Q: The target is a bacterial 2-iminobutanoate/2-iminopropanoate deaminase, and the binder is an antibody Fv, numbered sequentially along each chain.

Target sequence: MKKAVSTNKAPQAIGPYSQGVSFGDLIFTSGQIPVNPASSEIPSGIKEQTKQVLSNISAVLEAAGSSMDKVLKTTVYIKDMNDFAAMNEVYSSFFKEPFPARTTVEVSRLPKDVFVEIEAVAYK

Starting design: VH: QITLKESGPTLVKPTQTLTLTCTVSGFSLTQYAVNWIRQPPGKALEWLGVIFTGGNKLYNAAFMSRLTITKDNSKNQVVLTMNNMDPVDTATYYCARDADFLPFGDFGYWGQGTLVTVSS VL: DIQMTQSPSSLSASVGDRVTITCKASQDIRILVAWYQQKPGKAPKLLIYDAKYLQTGVPDRFSGSGYGTDFTFTISSLQPEDIATYFCQQDKKLPATFGQGTKLEIK

The predicted pose of the binder on its target:
Amino acid sequence: MKKAVSTNKAPQAIGPYSQGVSFGDLIFTSGQIPVNPASSEIPSGIKEQTKQVLSNISAVLEAAGSSMDKVLKTTVYIKDMNDFAAMNEVYSSFFKEPFPARTTVEVSRLPKDVFVEIEAVAYK
Amino acid sequence: QITLKESGPTLVKPTQTLTLTCTVSGFSLTQYAVNWIRQPPGKALEWLGVIFTGGNKLYNAAFMSRLTITKDNSKNQVVLTMNNMDPVDTATYYCARDADFLPFGDFGYWGQGTLVTVSS
Amino acid sequence: DIQMTQSPSSLSASVGDRVTITCKASQDIRILVAWYQQKPGKAPKLLIYDAKYLQTGVPDRFSGSGYGTDFTFTISSLQPEDIATYFCQQDKKLPATFGQGTKLEIK
């Protein structure tokens, strides 16, 4: 039976979705945008946005009994591929070998016109 | 059809507590957050607070010492409680929901509003 | 809190005129501004979000633009039903804050 994952340490759900869902040993996060969970503020630049997104993912995984070192797959949605190097610099500080599998795609628009959104699949 | 409707007293004496109920239809409080926003006569709108799908709240710091927002998902009701009312709190009070495709902060669905007068 | 300063406070125009209203944020909000129409005795109606995108069902004579701190709302050809007060609002961070409004009248 799938179970919802919820935490105050990541942005609250405001629509028909869960912050994360677990099924057996697998955990799926919703796509995280760079919203600060306490203030709802969105940081201005790609590096601070990437840091906030990955911090939000970490909070959802920890609420599910997992951690960033148990991430199997990430999908990165980026507004401008020219920001890839800056995004990747911050991204690399959140993971260690063996690294998660990763997809990165450029998109025409993200919610609140943010520069980056990331989702993750992890195990417990 | 998505609707929100505010109900409660229209007259409150200074120092009393205001309680307003927002009754929603066409969507579930388990799936959408609801905000309270007020408009003093002839003045700008003021955001008061939000209750999220899971029951967590955020309040405007200017009101947080006397403001409580609660909800009952099974009754489709969101309740605003504001203590120690003052004549400056005279305003039309609205409940509002975010637009469908926006994360939050852009209010796409509003109740008709209820004018609350605080008089000595 | 982010302050939204709107101008003018009122204006009068003829049917068919181009109407422009401006809004200035006290700090950089990128594109995170919304515009609302409010008719007397009614709740606000969302017209434009994220500076330039029309809400569903809003006529294309309404438009918006801007980035950073300076934002513009335009009615390309004023119609009689456009008599209302118009507000900007930032949604970059809580608390959400609104401009004081522009009352639009038809000559």
């Amino acid at each position: 039976m799938k179970k919802a994952v919820s935490t105050n340490k990541a942005p609250q759900a405001i629509g028909p979705y869960s912050q994360g869902v677990s099924f057996g040993d697998l955990i799926f996060t919703s796509g995280q945008i760079p919203v600060n969970p306490a203030s709802s503020e969105i940081p201005s630049g790609i590096k601070e946005q990437t840091k906030q997104v990955l911090s939000n993912i970490s909070a959802v995984l920890e609420a599910a009994g997992s951690s960033m070192d148990k991430v199997l797959k990430t999908t990165v949605y980026i507004k401008d591929m020219n920001d890839f190097a800056a995004m990747n610099e911050v991204y690399s500080s959140f993971f260690k070998e063996p690294f998660p599998a990763r997809t990165t795609v450029e998109v025409s628009r993200l919610p609140k016109d943010v520069f980056v959104e990331i989702e993750a699949v992890a195990y417990k | 059809q998505i609707t929100l409707k505010e109900s409660g007293p229209t007259l409150v004496k200074p120092t009393q507590t205001l309680t307003l109920t927002c009754t929603v239809s066409g969507f579930s409080l388990t799936q959408y957050a609801v905000n309270w926003i007020r408009q003093p006569p002839g003045k700008a709108l003021e955001w008061l607070g939000v209750i999220f799908t899971g029951g967590n709240k955020l309040y405007n710091a200017a009101f947080m010492s006397r403001l409580t927002i609660t909800k009952d998902n099974s009754k489709n009701q969101v309740v605003l409680t504001m203590n120690n009312m003052d004549p400056v709190d005279t305003a039309t009070y609205y409940c509002a929901r975010d637009a469908d495709f926006l994360p939050f902060g852009d209010f796409g669905y509003w109740g008709q509003g209820t004018l609350v007068t605080v008089s000595s | 809190d982010i302050q939204m300063t709107q101008s003018p406070s009122s204006l009068s125009a003829s049917v068919g005129d181009r109407v422009t209203i401006t809004c200035k944020a006290s700090q950089d909000i990128r594109i995170l501004v919304a515009w609302y129409q409010q008719k007397p005795g009614k709740a606000p109606k969302l017209l434009i979000y994220d500076a330039k995108y029309l809400q569903t069902g809003v006529p294309d004579r309404f438009s918006g633009s801007g980035y950073g701190t300076d934002f513009t709302f335009t009615i390309s050809s004023l119609q009689p039903e456009d008599i209302a007060t118009y507000f900007c609002q930032q949604d970059k961070k809580l608390p959400a804050t609104f401009g004081q409004g522009t009352k639009l009248e038809i000559k």

How does this design sit on the target?

A: All structures and binding effects here are computed, not measured. The Fv mainly grips target loops. The first two VH loops cover the target's Gln12 to Pro16, while VH Phe104 bridges target Ile14 and Lys112. That lysine also rests against VL Leu32 and forms a salt bridge with VL Asp91. Next to it, target Asp113 pairs with VL Arg30, and the third VL loop reaches target Ser40 and Glu41.

Q: What happens on changing VL leucine 32 to phenylalanine?

A: This mutant is expected to be a far weaker binder, so the starting design remains the current lead. Leu32, in CDR-L1, lies against target Lys112, whereas phenylalanine leaves the complex without a reliable pose. A rigid ring may be too bulky beside the lysine.

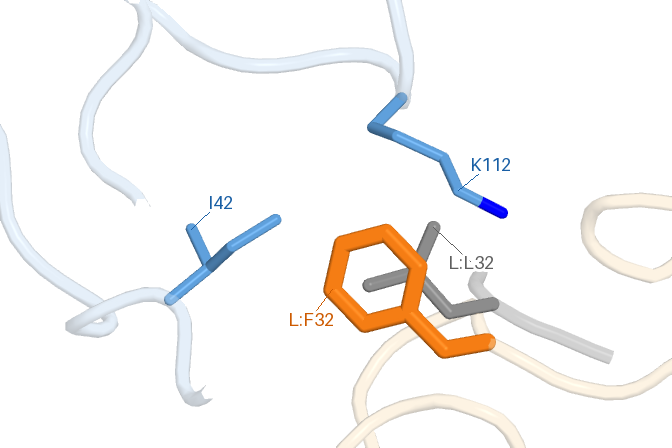
VL leucine 32 to phenylalanine, with the old side chain in gray, the new one in orange, and target Ile42 and Lys112 in blue. Dashes in these pictures mark polar contacts in a single prediction; only those that persist from model to model count as bonds in the text.

Q: And VH glutamine 31 to serine?

A: That is predicted to strengthen binding, and the mutant becomes the current lead. Both residues touch target Pro16 from CDR-H1, so the contacts don't explain the gain. Possibly a short side chain fits more easily against the proline ring.

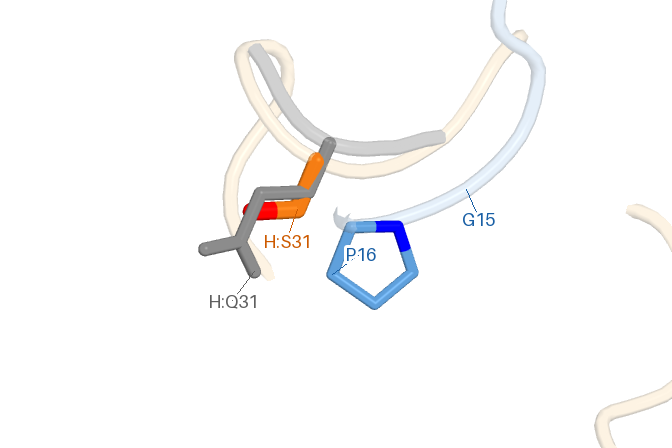
VH glutamine 31 to serine, with target Gly15 and Pro16.

Q: What about VL tyrosine 49 to arginine?

A: Predicted binding is about the same, and the current lead keeps tyrosine. This framework residue only grazes target Arg109, and the replacement makes no lasting contact, so little seems to be at stake.

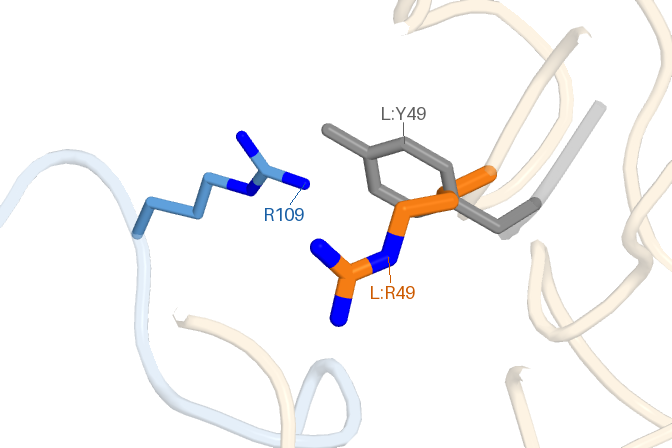
VL tyrosine 49 to arginine, near target Arg109.

Q: How does VH threonine 53 to isoleucine fare?

A: It is expected to hurt and is set aside. Thr53, in CDR-H2, hydrogen-bonds to the backbone of target Ala13 and leans on Ile14. Isoleucine has no hydroxyl and merely touches Ala13, while VH Ala33 also loses contact with target Ile14. A small polar group seems to suit this stretch of backbone better.

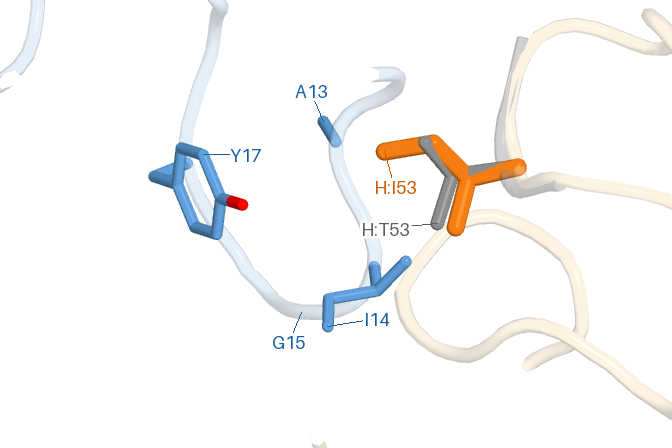
VH threonine 53 to isoleucine, with target Ala13, Ile14, Gly15 and Tyr17.

Q: What does VL arginine 30 to glutamine do?

A: The mutation is computed to be unfavorable, so arginine stays. From CDR-L1, Arg30 forms a salt bridge with target Asp113 and lies against Phe115. Neutral glutamine cannot supply that charge pairing, but the mutant's pose is too uncertain to establish the cause.

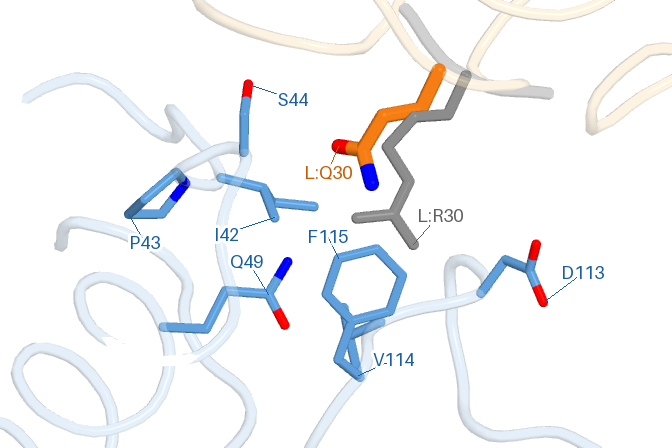
VL arginine 30 to glutamine, with target residues including Ser44, Asp113 and Phe115.

Q: And VL leucine 32 to tryptophan?

A: It is predicted to weaken binding greatly and is dropped. Leucine's fit against target Lys112 gives way to a complex with no dependable arrangement. As with phenylalanine, crowding is a plausible reason.

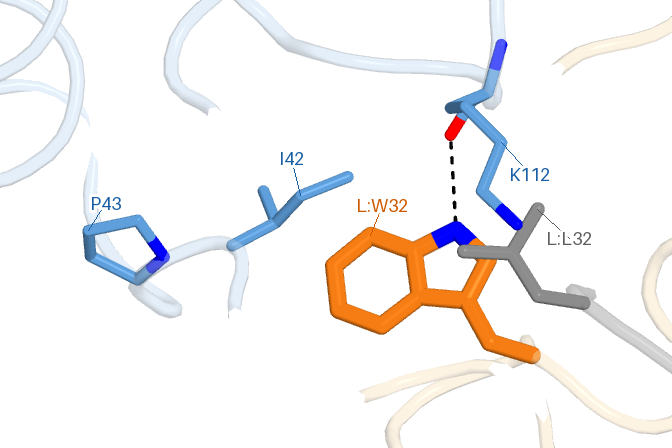
VL leucine 32 to tryptophan, with target Ile42, Pro43 and Lys112.

Q: What about VH leucine 102 to lysine?

A: This mutant is expected to be a weaker binder than the current lead, which stands. Leu102, in CDR-H3, has no stable target contact at this stage. Lysine puts a positive charge close to target Lys112, and repulsion probably accounts for the loss.

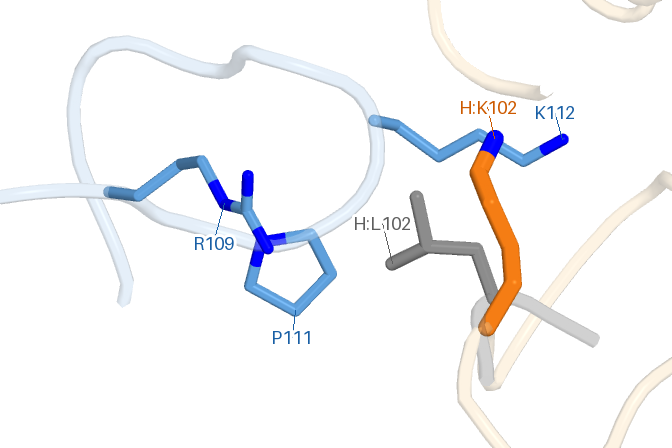
VH leucine 102 to lysine, near target Arg109, Pro111 and Lys112.

Q: How does VL isoleucine 31 to leucine compare?

A: It is expected to hurt, so isoleucine is retained. Either isomer touches target Asp113 from CDR-L1. The mutant even adds backbone hydrogen bonds from VL Lys92 to target Ile42 and from VL Leu94 to target Ser39, so the contacts leave this result unexplained.

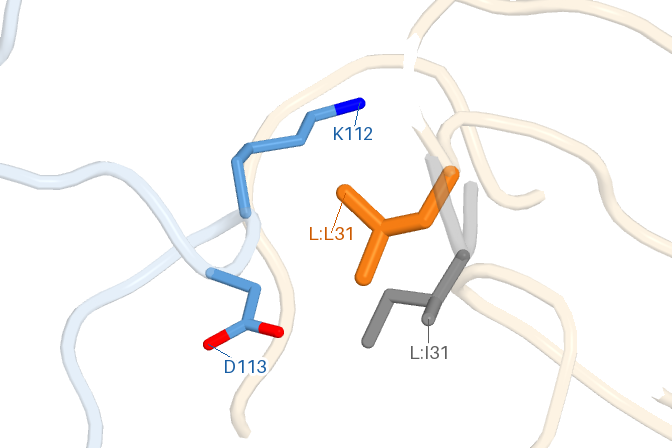
VL isoleucine 31 to leucine, with target Lys112 and Asp113.

Q: And VL leucine 32 to tyrosine?

A: That is computed to be highly unfavorable, and leucine stays against target Lys112. No trustworthy pose emerges for the mutant. Phenylalanine, tryptophan and tyrosine all behave alike, suggesting that the site cannot accommodate an aromatic ring, with or without a polar group.

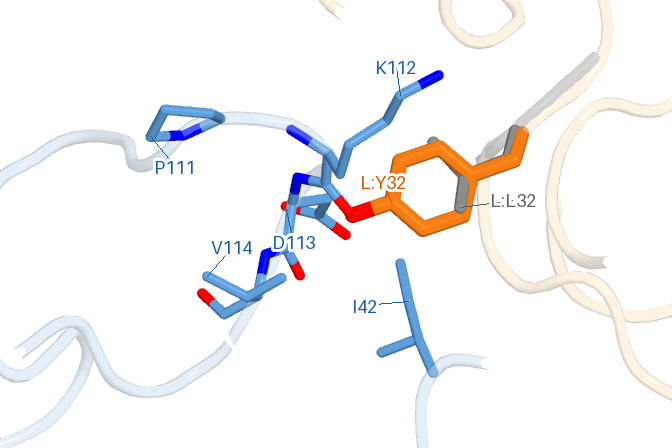
VL leucine 32 to tyrosine, laid onto the earlier design's pose, with target residues including Ile42, Lys112 and Asp113.

Q: What happens with VH threonine 53 to asparagine?

A: Binding is predicted to be essentially unchanged, and the current lead keeps threonine. Asparagine preserves the hydrogen bond to target Ala13 and the contact with Ile14, while VH Phe104 picks up target Val35. This supports the idea that small polar residues suit the position.

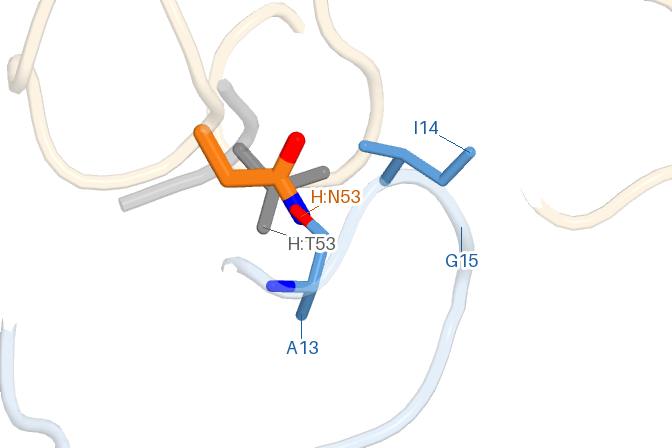
VH threonine 53 to asparagine, with target Ala13, Ile14 and Gly15.

Q: What about VL arginine 30 to phenylalanine?

A: It is predicted to weaken binding and is not kept. The ring still meets target Phe115, but the salt bridge to Asp113 disappears, and VH Tyr32 loses target Pro16. New contacts, including a salt bridge from VH Asp106 to target Lys112 and a hydrogen bond from VL Asp28 to target Ser44, apparently don't compensate.

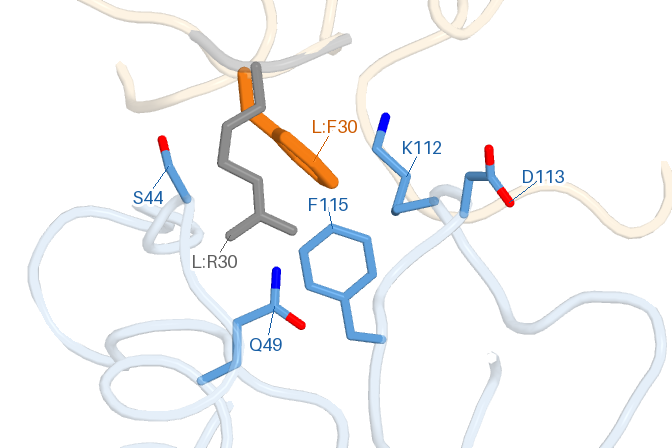
VL arginine 30 to phenylalanine, with the old binder laid onto the new pose near target Ser44, Lys112, Asp113 and Phe115.

Q: And VH serine 31 to isoleucine?

A: This one is expected to hurt, so serine remains. Isoleucine keeps the contact with target Pro16 and adds Gly15, including a hydrogen bond between backbones, but VH Ala33 loses target Ile14. The branched side chain may shift how the loop sits.

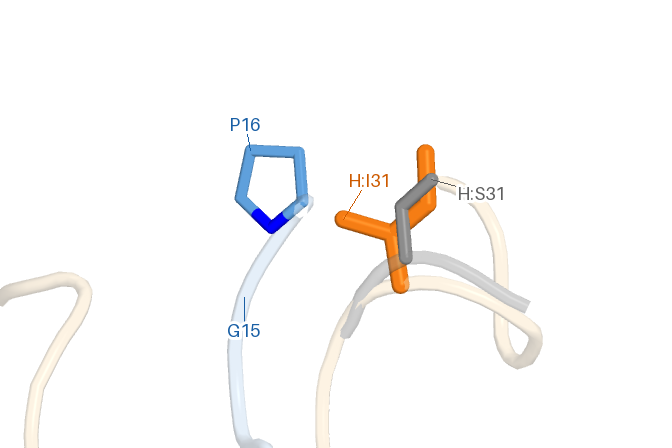
VH serine 31 to isoleucine, with target Gly15 and Pro16.

Q: What does VH proline 103 to glutamate do?

A: It is expected to help, and this mutant becomes the current lead. In the preceding lead, this CDR-H3 proline only brushes target Ile14. Glutamate lies along target Pro111 and Lys112 and hydrogen-bonds to the lysine's backbone, although VH Thr53 loses target Ala13 and Ile14. No salt bridge from the glutamate appears, so reach and hydrogen bonding are the likelier reasons.

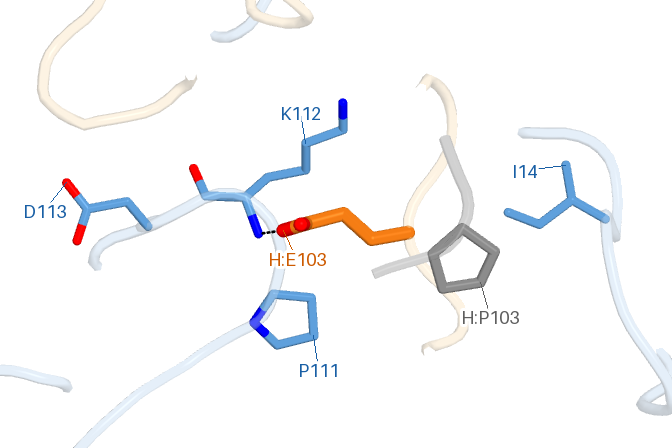
VH proline 103 to glutamate, with target Ile14, Pro111, Lys112 and Asp113.

Q: How about VL alanine 96 to phenylalanine?

A: The mutant is expected to be a much stronger binder and takes over as the current lead. Neither residue at this CDR-L3 position makes a sustained target contact. Elsewhere, VH Thr53 regains target Ile14, VH Phe104 reaches target Ser40, and VL Lys92 forms a salt bridge with target Glu41. The effect looks indirect: the ring may fill space within the Fv and support its loops.

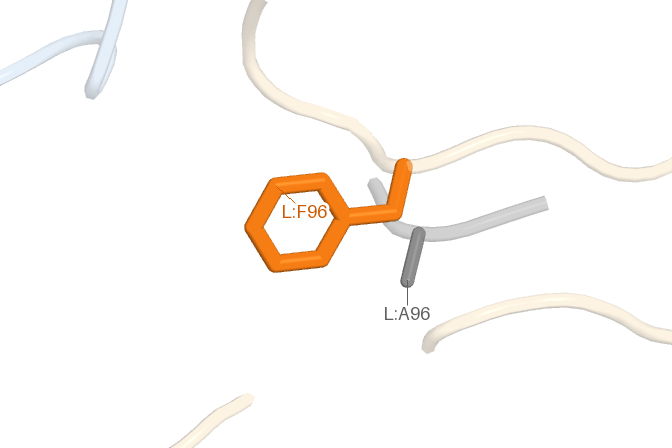
VL alanine 96 to phenylalanine, with no target residue close enough to be drawn.

Q: And VH serine 31 to aspartate?

A: It is computed to be unfavorable and is left out. Aspartate still touches target Pro16, but VH Ala33 loses its backbone hydrogen bond with target Ile14, VH Thr53 loses that same residue, and VH Leu102 loses target Gly15. Gains elsewhere, such as VH Asp106 pairing with target Lys112, seem not to offset the loosening along this loop.

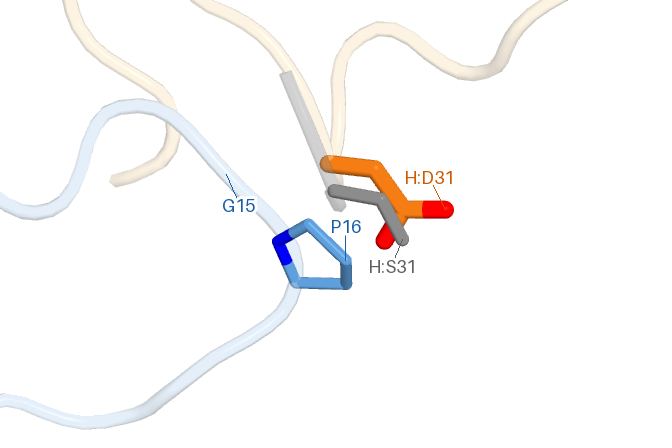
VH serine 31 to aspartate, with target Gly15 and Pro16.

Q: What about VH phenylalanine 52 to aspartate?

A: The mutation is predicted to weaken binding, so phenylalanine stays. Its ring, in CDR-H2, covers target Gln12 and Ile14. Aspartate keeps Gln12 and, along with VH Thr53, gains hydrogen bonding to the backbone of target Ala13. However, both let go of Ile14, and VH Asn56 trades target Gln12 for Asn8. Polar contacts appear to be a poor substitute for covering the hydrophobic isoleucine.

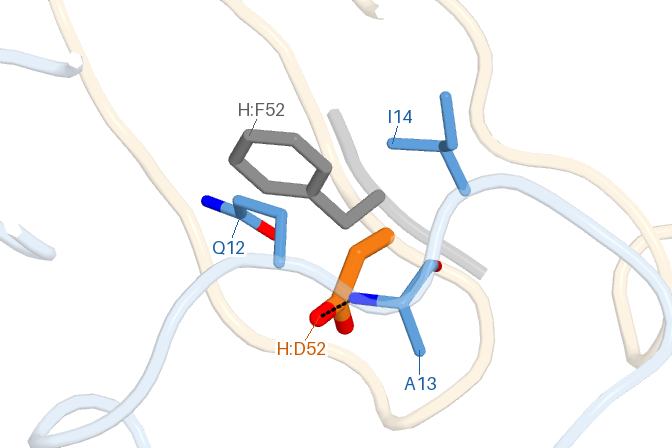
VH phenylalanine 52 to aspartate, with target Gln12, Ala13 and Ile14.

Q: And VL arginine 30 to leucine?

A: It is computed to be roughly neutral, and the current lead keeps arginine. Leucine gives up target Asp113 and Phe115 and touches Ser44 instead, while VL Leu32 and Lys92 gain contacts with target Ile42. The salt bridge therefore seems replaceable, and its loss alone cannot explain the glutamine and phenylalanine results.

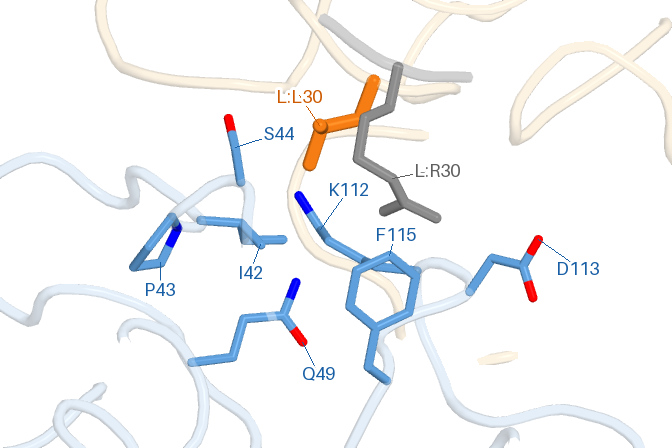
VL arginine 30 to leucine, with target residues including Ile42, Ser44, Asp113 and Phe115.

Q: Which design ranks highest overall?

A: The one combining VH glutamine 31 to serine, VH proline 103 to glutamate and VL alanine 96 to phenylalanine. It is expected to be a far stronger binder than the start, and its interface is modelled with confidence.

Its sequence: VH: QITLKESGPTLVKPTQTLTLTCTVSGFSLTSYAVNWIRQPPGKALEWLGVIFTGGNKLYNAAFMSRLTITKDNSKNQVVLTMNNMDPVDTATYYCARDADFLEFGDFGYWGQGTLVTVSS VL: DIQMTQSPSSLSASVGDRVTITCKASQDIRILVAWYQQKPGKAPKLLIYDAKYLQTGVPDRFSGSGYGTDFTFTISSLQPEDIATYFCQQDKKLPFTFGQGTKLEIK

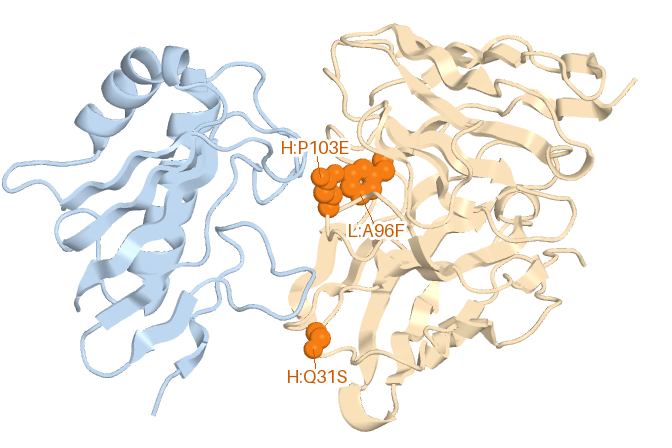
The whole final complex, with the target in pale blue, the binder in pale orange, and side chains that differ from the start as orange spheres.

Q: What does this target want from a binder?

A: Along the target's Gln12 to Pro16, the predictions favor hydrophobic cover for Ile14, supplied by VH Ala33, Phe52 and Phe104. They prefer small, neutral serine at VH 31 and a small polar residue, threonine or asparagine, at VH 53.

Around target Lys112, the favored design has glutamate at VH 103 bonding to the backbone, leucine at VL 32 alongside, and VL Asp91 pairing with the charge. Nearby, the predictions favor isoleucine over leucine at VL 31, and arginine or leucine over glutamine or phenylalanine at VL 30. Behind the interface, they strongly prefer phenylalanine to alanine at VL 96.

They argue most firmly against aromatic rings at VL 32, and also against lysine at VH 102, aspartate at VH 31 or 52, and isoleucine at VH 31 or 53. Several disfavored mutants add contacts, so a new hydrogen bond or salt bridge is best judged by how the whole binder then fits these target loops.